# Fitting an antibody to a TfoX/Sxy family protein

A surface that mixes greasy and charged side chains poses an awkward problem: a binder must cover the hydrophobic parts without burying charges that have no partner. The mostly helical site on this TfoX/Sxy family protein from Gammaproteobacteria was such a surface, and the binder was an antibody Fv.

Target sequence: MKLRDMKGLGPKTEQQLMAIGIQSPEDLKRIGAVPVFLQLQRTRGTAVSLNFLYALVGAIENKSWQEIAKTEKSRLIQELEGYKEFANHNQDGDSHFTW

Starting heavy and light chains: VH: QVQLVQSGAEVKKPGSSVKVSCKASGGSLINSLIGWVRQAPGQGLEWVGSVVPIDGKTNYARKFQGRVTITADKSSNIAYMELTSLRFEDTAVYYCARGEITSAAPLPLFSNNEIDVWGQGTTVTVSS VL: QSALTQPPSASGSPGQSVTISCTGTYNVFSSYNGISWYQQHAGKVPKLMIFEVSKRPSGVPDRFSGSKSGNTASLTVSGLQAEDEADYYCSSFFIIFLFFVFGGGTKLTVL

This is the structural model for those sequences.
Amino acid sequence: MKLRDMKGLGPKTEQQLMAIGIQSPEDLKRIGAVPVFLQLQRTRGTAVSLNFLYALVGAIENKSWQEIAKTEKSRLIQELEGYKEFANHNQDGDSHFTW
Amino acid sequence: QVQLVQSGAEVKKPGSSVKVSCKASGGSLINSLIGWVRQAPGQGLEWVGSVVPIDGKTNYARKFQGRVTITADKSSNIAYMELTSLRFEDTAVYYCARGEITSAAPLPLFSNNEIDVWGQGTTVTVSS
Amino acid sequence: QSALTQPPSASGSPGQSVTISCTGTYNVFSSYNGISWYQQHAGKVPKLMIFEVSKRPSGVPDRFSGSKSGNTASLTVSGLQAEDEADYYCSSFFIIFLFFVFGGGTKLTVL
Repeated sequence: MKLRDMKGLGPKTEQQLMAIGIQSPEDLKRIGAVPVFLQLQRTRGTAVSLNFLYALVGAIENKSWQEIAKTEKSRLIQELEGYKEFANHNQDGDSHFTW
Repeated sequence: QVQLVQSGAEVKKPGSSVKVSCKASGGSLINSLIGWVRQAPGQGLEWVGSVVPIDGKTNYARKFQGRVTITADKSSNIAYMELTSLRFEDTAVYYCARGEITSAAPLPLFSNNEIDVWGQGTTVTVSS
Repeated sequence: QSALTQPPSASGSPGQSVTISCTGTYNVFSSYNGISWYQQHAGKVPKLMIFEVSKRPSGVPDRFSGSKSGNTASLTVSGLQAEDEADYYCSSFFIIFLFFVFGGGTKLTVL
């Protein structure tokens, strides 16, 4: 099964994921949607839509991004803030991680 | 199977430096991420820093930033951790540990999301 | 302060089950499955017991199991044996930060 075959993903999303080193559905599941989303934002240097995060979660859970947005938005926002706080407390200096 | 063999125990005075080596055998560092972890007597495991030998990328724990340098020599298959300005609280066993990666850039990905090999540890004692 | 919180100790009698928890100080486990458990006997190097939440490396008995619920991972040791007495660490390698995070460790005593 390829990334593009996951629910809500297509060839363009697959290409974006492969460009940051995510090569399979197993990679996406192992890393998790939120870390992958944050790496995409860091790589592009611009904001990536939250709808894209919902699509990644939906692909893992086999649900539409609209359902994820409706039922999981608050949890996902808290998780995004958790990663930002974790980065701020645990890394300084020459880390290339920016949000 | 990859094995990691570390340099021998060291006794150092406060203010000095130590450089611990970690030699890989049975495989190459090319497909590895090497982490350095220490354990003070009676304490838990504490991450010091990591290196991806193929491109030399490093990251260090905030606590050690400015005092630690981690390097890797792919040709000799040896990774190094150097800690400077030693203090009594730097007394610990220092481990190197390895995870196999499938890609180093832009982000290293573990083959099975695990650190699978640990060196035997190097005891560093800081004493006056 | 560790980013992963574990109870400092746990205990059980031979044959019983014991569960050790690991909770992120920050909410980072909900979507991330790169969670491992290490066993360390006194004076020995750490040994990987569980990776990716619930997977066992070859040679680790199936009485060691792992799970995750929300921001909390758990290690369960069933059929407790004397040799299971050790320190247990949860750990995660956060790939976007290139480093390990270790819990403070749990000393498991077999009564």

Every structure and binding change here came from a model's prediction of each variant's interface, and none was measured. Residues are numbered sequentially along each chain. Each candidate was built from the current lead and compared with it, beginning with a design that the model could not place reliably on the target.

## 1. Four mutations across both chains

Heavy-chain F to A at position 110 and N to D at 113, with light-chain N to L at 27 and V to M at 101, were computed to be unfavorable. Neither design had a dependable binding geometry, so contacts could not explain the result. The starting design stayed.

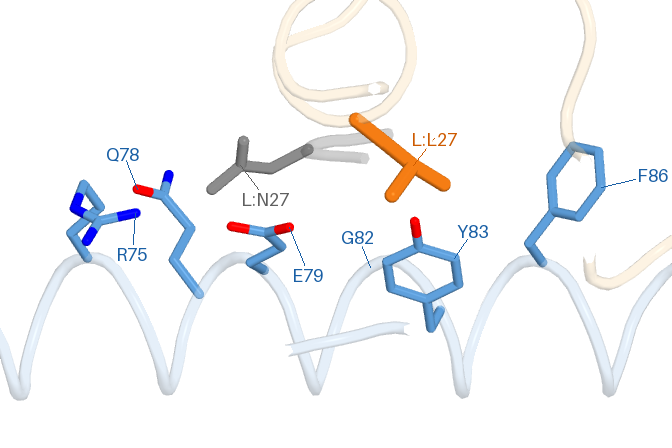
Light-chain N to L at position 27 near target E79 and Y83, with the old side chain gray, the new one orange and target residues blue. The close-ups each come from a single predicted structure, whose polar contacts are dashed; the text counts only contacts that most of the models share.

## 2. Heavy-chain 110 and light-chain 27

Heavy-chain F to E at position 110 plus light-chain N to R at 27 was also computed to be unfavorable, and was dropped. Both mutations added charge to the loops, but the complex remained too uncertain to interpret.

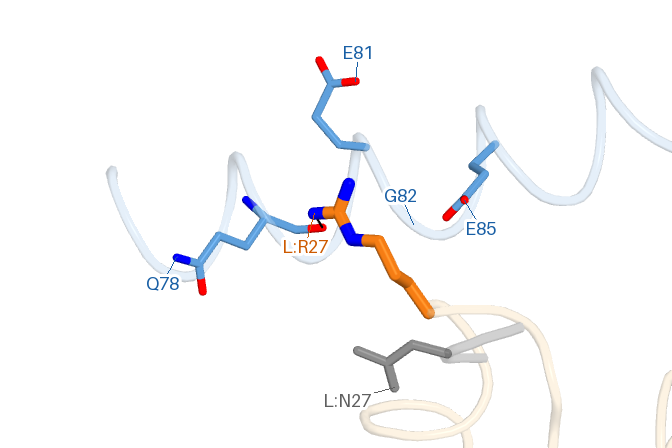
Light-chain N to R at position 27 near target Q78, E81 and E85, with the old binder laid onto the new pose.

## 3. Light-chain 31

Changing light-chain S to K at position 31 gave an unfavorable prediction. A long cation replaced a small hydroxyl group in CDR-L1, again without a trustworthy pose, and the serine stayed.

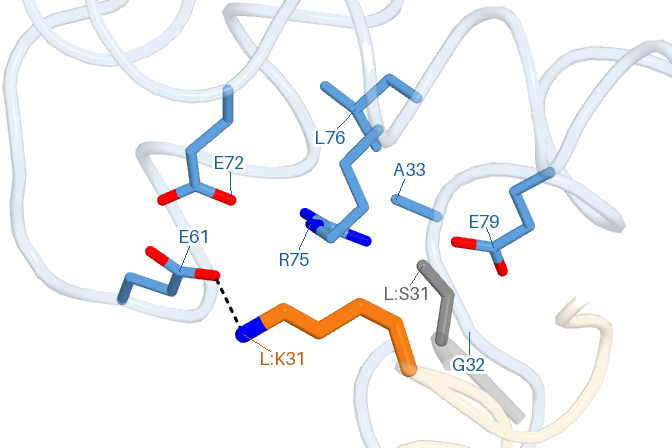
Light-chain S to K at position 31 near target G32, R75 and E79.

## 4. Heavy-chain 59

Heavy-chain N to Y at position 59 was computed to be favorable, and this candidate became the current lead. The complex now had an interpretable pose. Yet the CDR-H2 tyrosine made no consistent contact with the target, so its benefit may have been indirect.

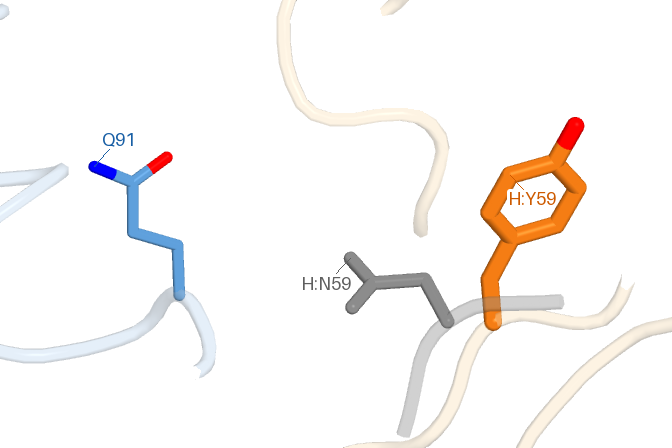
Heavy-chain N to Y at position 59, with target Q91.

## 5. Heavy-chain 107

For heavy-chain L to I at position 107, the computed effect was unfavorable, and the lead stood. Either isomer rested against target Q39, but heavy-chain R62 lost its hydrogen bond to the backbone of target H89. Branching nearer the CDR-H3 backbone may have shifted the antibody's seating.

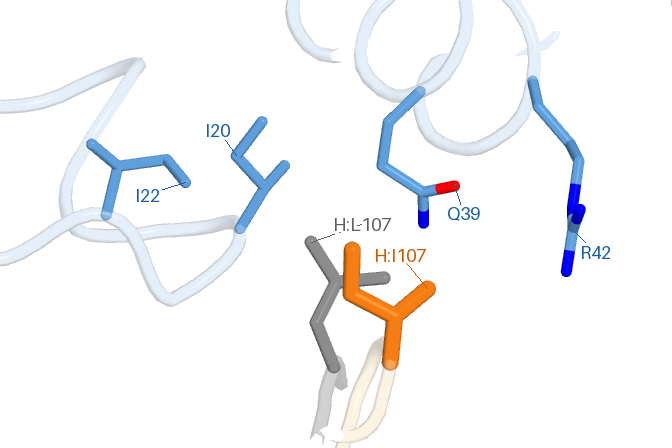
Heavy-chain L to I at position 107 near target I20, I22 and Q39.

## 6. Light-chain 31 and 52

Light-chain S to Q at position 31 and E to D at 52 were together computed to be unfavorable, and were discarded. In the lead, light-chain S31 nestled against target G32 and V34 and hydrogen-bonded to target G32 and E79, while light-chain E52 formed a salt bridge with target R30. The candidate had no reliable pose. Glutamine may have been too long, aspartate too short, or both.

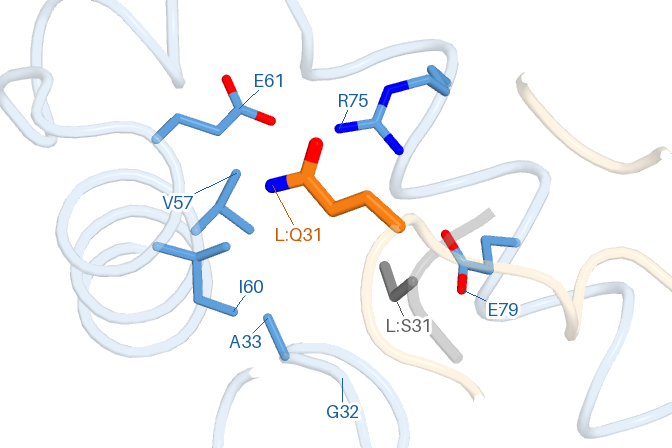
Light-chain S to Q at position 31 near target G32 and E79, with the variant laid onto the earlier design's pose.

## 7. Light-chain 26

Light-chain Y to N at position 26 was computed to be neutral, so the tyrosine stayed. It had lain against target G82, E85, F86 and H89, hydrogen-bonding to H89. Asparagine kept touching G82 and F86 and bonded to E85 instead. Light-chain V28 also reached target F86, and heavy-chain R62 bonded to the target's Q91 backbone, perhaps offsetting the lost ring.

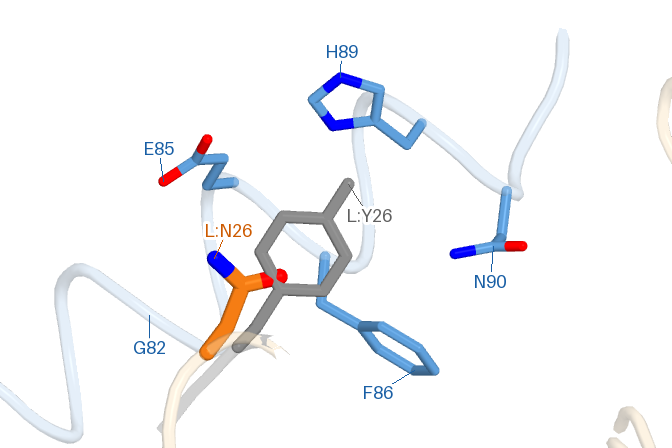
Light-chain Y to N at position 26 beside target E85, F86 and H89.

## 8. Light-chain 99

Little changed in the prediction with light-chain F to Y at position 99, which was not adopted. The CDR-L3 ring still met target F86 but left N90. The added hydroxyl apparently found no useful partner.

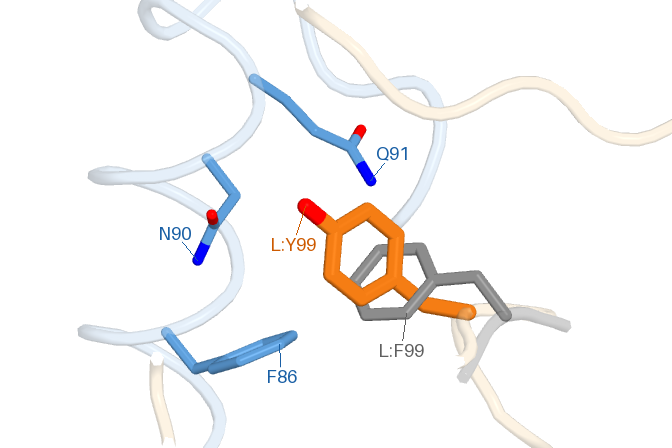
Light-chain F to Y at position 99 near target F86 and N90.

## 9. Light-chain 30

Light-chain S to G at position 30 was likewise computed to be neutral, leaving the lead unchanged. Serine had only grazed target R75 and E79, and glycine still brushed E79, so there was probably little to lose. New contacts from heavy-chain Y59 to target H96 and heavy-chain R62 to target D92 brought no net gain.

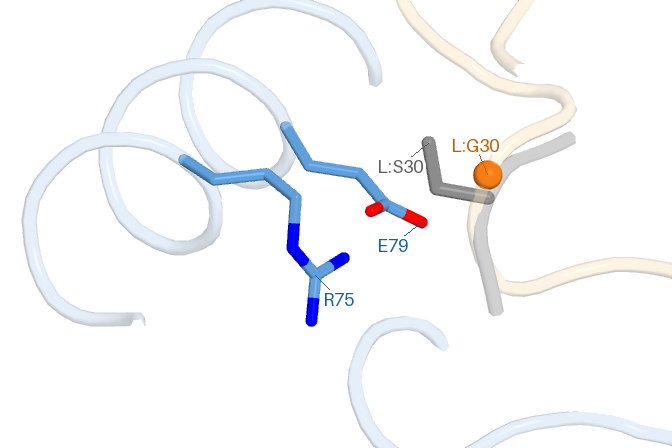
Light-chain S to G at position 30 near target R75 and E79.

## 10. Heavy-chain 110 and light-chain 26, 30 and 97

This candidate combined heavy-chain F to W at position 110 with light-chain Y to H at 26, S to R at 30 and F to L at 97. It was computed to be strongly unfavorable, lost its reliable pose and was set aside. Light-chain F97 had sat among target Y83, F86, A87, Q91 and F97, a largely aromatic patch that leucine might fill poorly. The other mutations could also have been responsible.

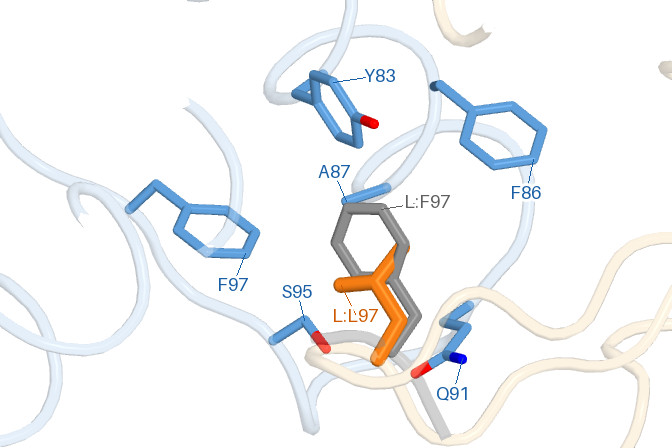
Light-chain F to L at position 97 among target Y83, F86, A87 and F97.

## 11. Heavy-chain 110 and light-chain 52

Pairing heavy-chain F to L at position 110 with light-chain E to D at 52 was computed to be unfavorable, and the lead held. Aspartate, one carbon shorter than glutamate, lost the salt bridge to target R30. The heavy-chain L110 backbone and N113 gained hydrogen bonds to that arginine, apparently without making up the difference. Light-chain S31 also lost packing against target G32 and V34, and heavy-chain R62 lost its bond to target H89.

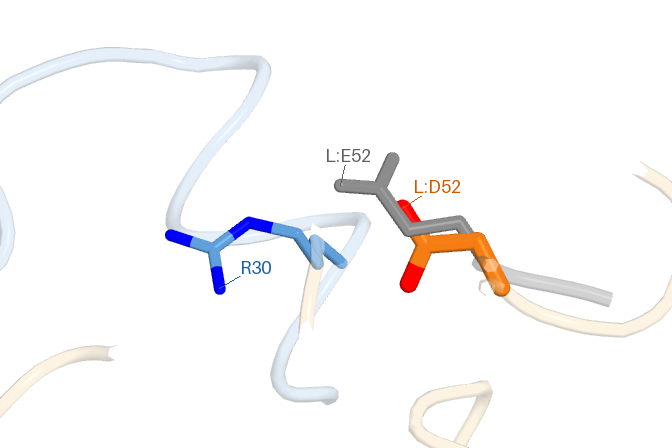
Light-chain E to D at position 52 beside target R30.

## 12. Heavy-chain 55, 107 and 109 and light-chain 34

Heavy-chain D to L at position 55, L to I at 107 and L to I at 109 came with light-chain G to Y at 34. The set was computed to be favorable and became the current lead.

Heavy-chain I107 added packing and a backbone-to-backbone hydrogen bond with target I20, while heavy-chain I109 touched target D27 as well as I31. Light-chain Y34 leaned on and hydrogen-bonded to target R30, which glycine had hardly reached. Heavy-chain 55 remained out of steady contact. No single mutation could take the credit, and isoleucine at 107 had been unfavorable alone, so context seemed to matter.

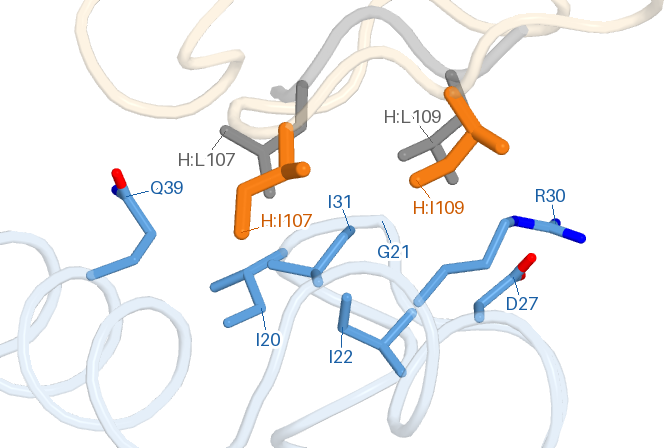
Heavy-chain L to I at positions 107 and 109 near target I20, D27, I31 and Q39.

## 13. Heavy-chain 106 and 107

With heavy-chain P to F at position 106 and I to V at 107, the prediction was strongly unfavorable, and both were dropped. The original residues had packed against target I20, but this candidate could not be placed with confidence. Removing proline may have loosened the loop, while valine offered less hydrophobic surface.

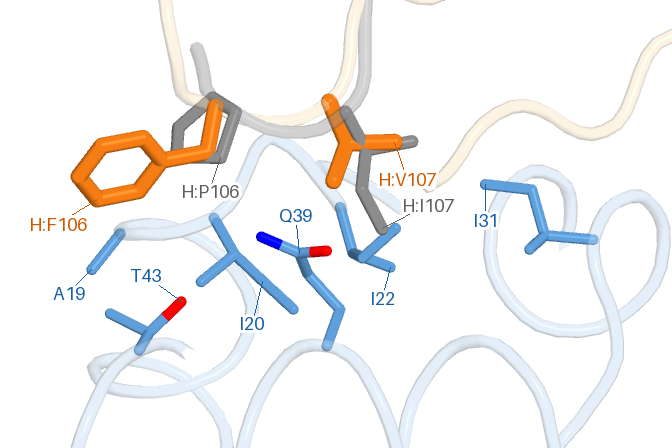
Heavy-chain P to F at position 106 and I to V at 107 near target I20, I22 and Q39.

## 14. Heavy-chain 52 and light-chain 95

Heavy-chain V to I at position 52 and light-chain I to V at 95 were computed to be favorable, giving a new lead. Heavy-chain 52 made no lasting target contact before or after, and light-chain 95 largely withdrew from target I31. However, heavy-chain I107 now reached target I22 and I31, and light-chain Y34 also met I31. The smaller valine may have let these neighbors settle in, though it was not tested alone.

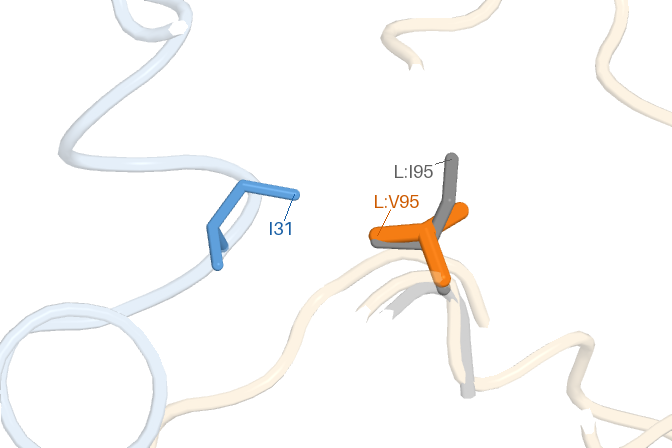
Light-chain I to V at position 95 beside target I31.

## 15. Heavy-chain 105 and 114

Heavy-chain A to S at position 105 with E to A at 114 was computed to be strongly unfavorable, and was not kept. Position 105 only skimmed target I20 and G21 either way, and 114 had no steady target contact, so local contacts explained little. Elsewhere, some packing appeared, but heavy-chain I107 left target I22, light-chain V28 left target F86, and light-chain Y26 lost its bond to target H89. A change in CDR-H3 shape may have spread across the interface.

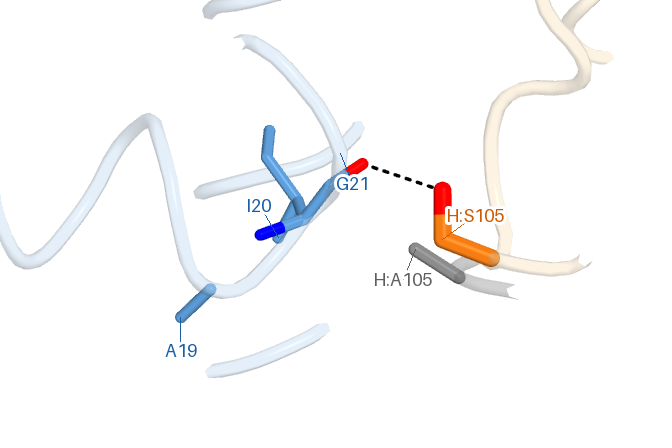
Heavy-chain A to S at position 105 near target A19, I20 and G21.

## 16. Heavy-chain 59 and 107

Heavy-chain Y to K at position 59 and I to Y at 107 drew a strongly unfavorable prediction, and the lead remained. By now, heavy-chain Y59 hydrogen-bonded to the backbone of target N90, and heavy-chain I107 fitted among target I20, I22, I31 and Q39. The candidate had no dependable pose. Tyrosine may have crowded that aliphatic patch, or lysine may have undone the earlier gain at 59.

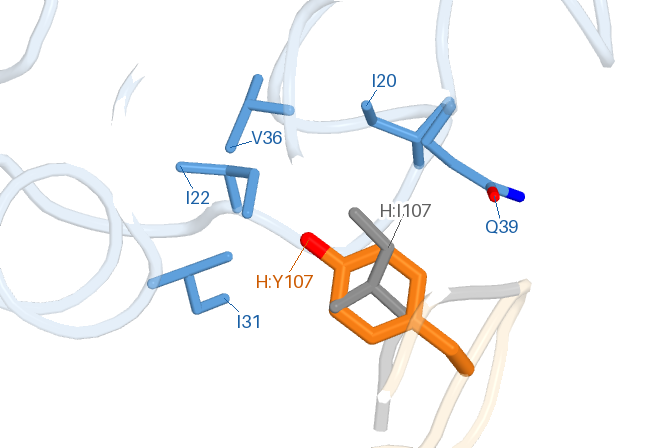
Heavy-chain I to Y at position 107 among target I20, I22, I31 and Q39.

## 17. Light-chain 26 and 34

Light-chain Y to L at position 26 and Y to R at 34 were computed to be strongly unfavorable, and were discarded. Leucine kept only target F86 from the old contacts. Arginine still touched target I31 but left R30, and light-chain N33 lost its hydrogen bond to the target's K29 backbone. Since asparagine had been tolerated at 26, repulsion between the arginines was a plausible cause, though leucine's inability to hydrogen-bond may also have mattered.

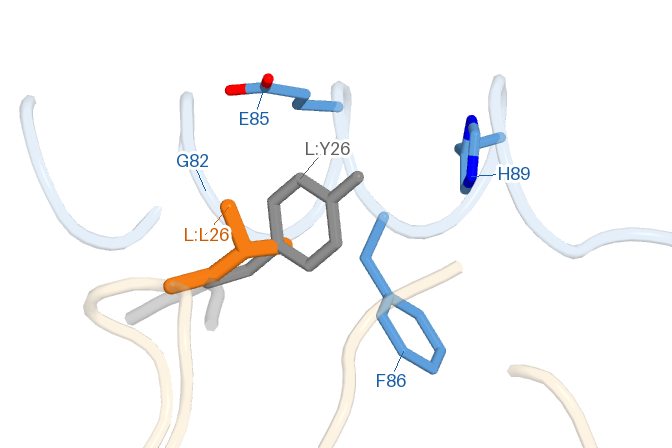
Light-chain Y to L at position 26 near target E85, F86 and H89.

## What the predictions favored

Candidate 14 was the best design, with a confidently modelled interface and a far more favorable computed result than the start. It carried heavy-chain I52, L55, Y59, I107 and I109, and light-chain Y34 and V95.

Final sequences: VH: QVQLVQSGAEVKKPGSSVKVSCKASGGSLINSLIGWVRQAPGQGLEWVGSVIPILGKTYYARKFQGRVTITADKSSNIAYMELTSLRFEDTAVYYCARGEITSAAPIPIFSNNEIDVWGQGTTVTVSS VL: QSALTQPPSASGSPGQSVTISCTGTYNVFSSYNYISWYQQHAGKVPKLMIFEVSKRPSGVPDRFSGSKSGNTASLTVSGLQAEDEADYYCSSFFVIFLFFVFGGGTKLTVL

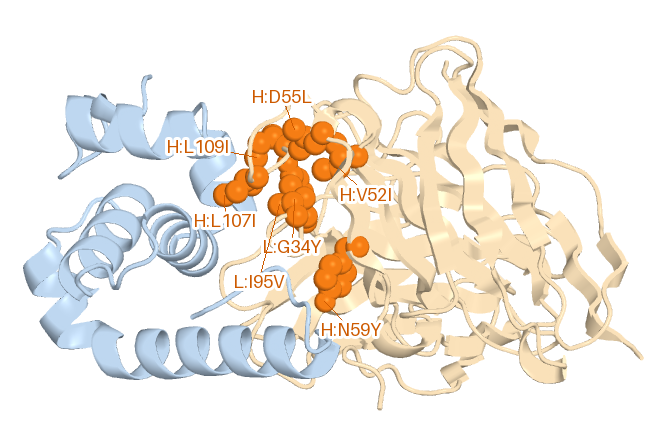
The whole final complex, with the target pale blue, the binder pale orange and side chains that differ from the start as orange spheres.

The predictions favored aliphatic side chains over target I20, I22 and I31, supplied by heavy-chain P106, I107 and I109. The patch around target Y83, F86 and A87 was covered by aromatic rings, chiefly light-chain F97 and F99, with tyrosine tolerated at 99.

Among the polar contacts, the preferred designs offered target R30 a glutamate at light-chain 52 and a tyrosine at light-chain 34, and gave target E79 a small hydrogen-bonding serine at light-chain 31. Tyrosine at heavy-chain 59 was the only mutation computed to help on its own. Light-chain 26 accepted tyrosine or asparagine, and light-chain 30 needed no side chain.

The predictions argued against a long side chain at light-chain 31, a shorter acid at light-chain 52, added positive charge beside target R30, and aromatic bulk at heavy-chain 106 or 107. Most of these warnings came from combined mutations, so they applied less firmly to any one position.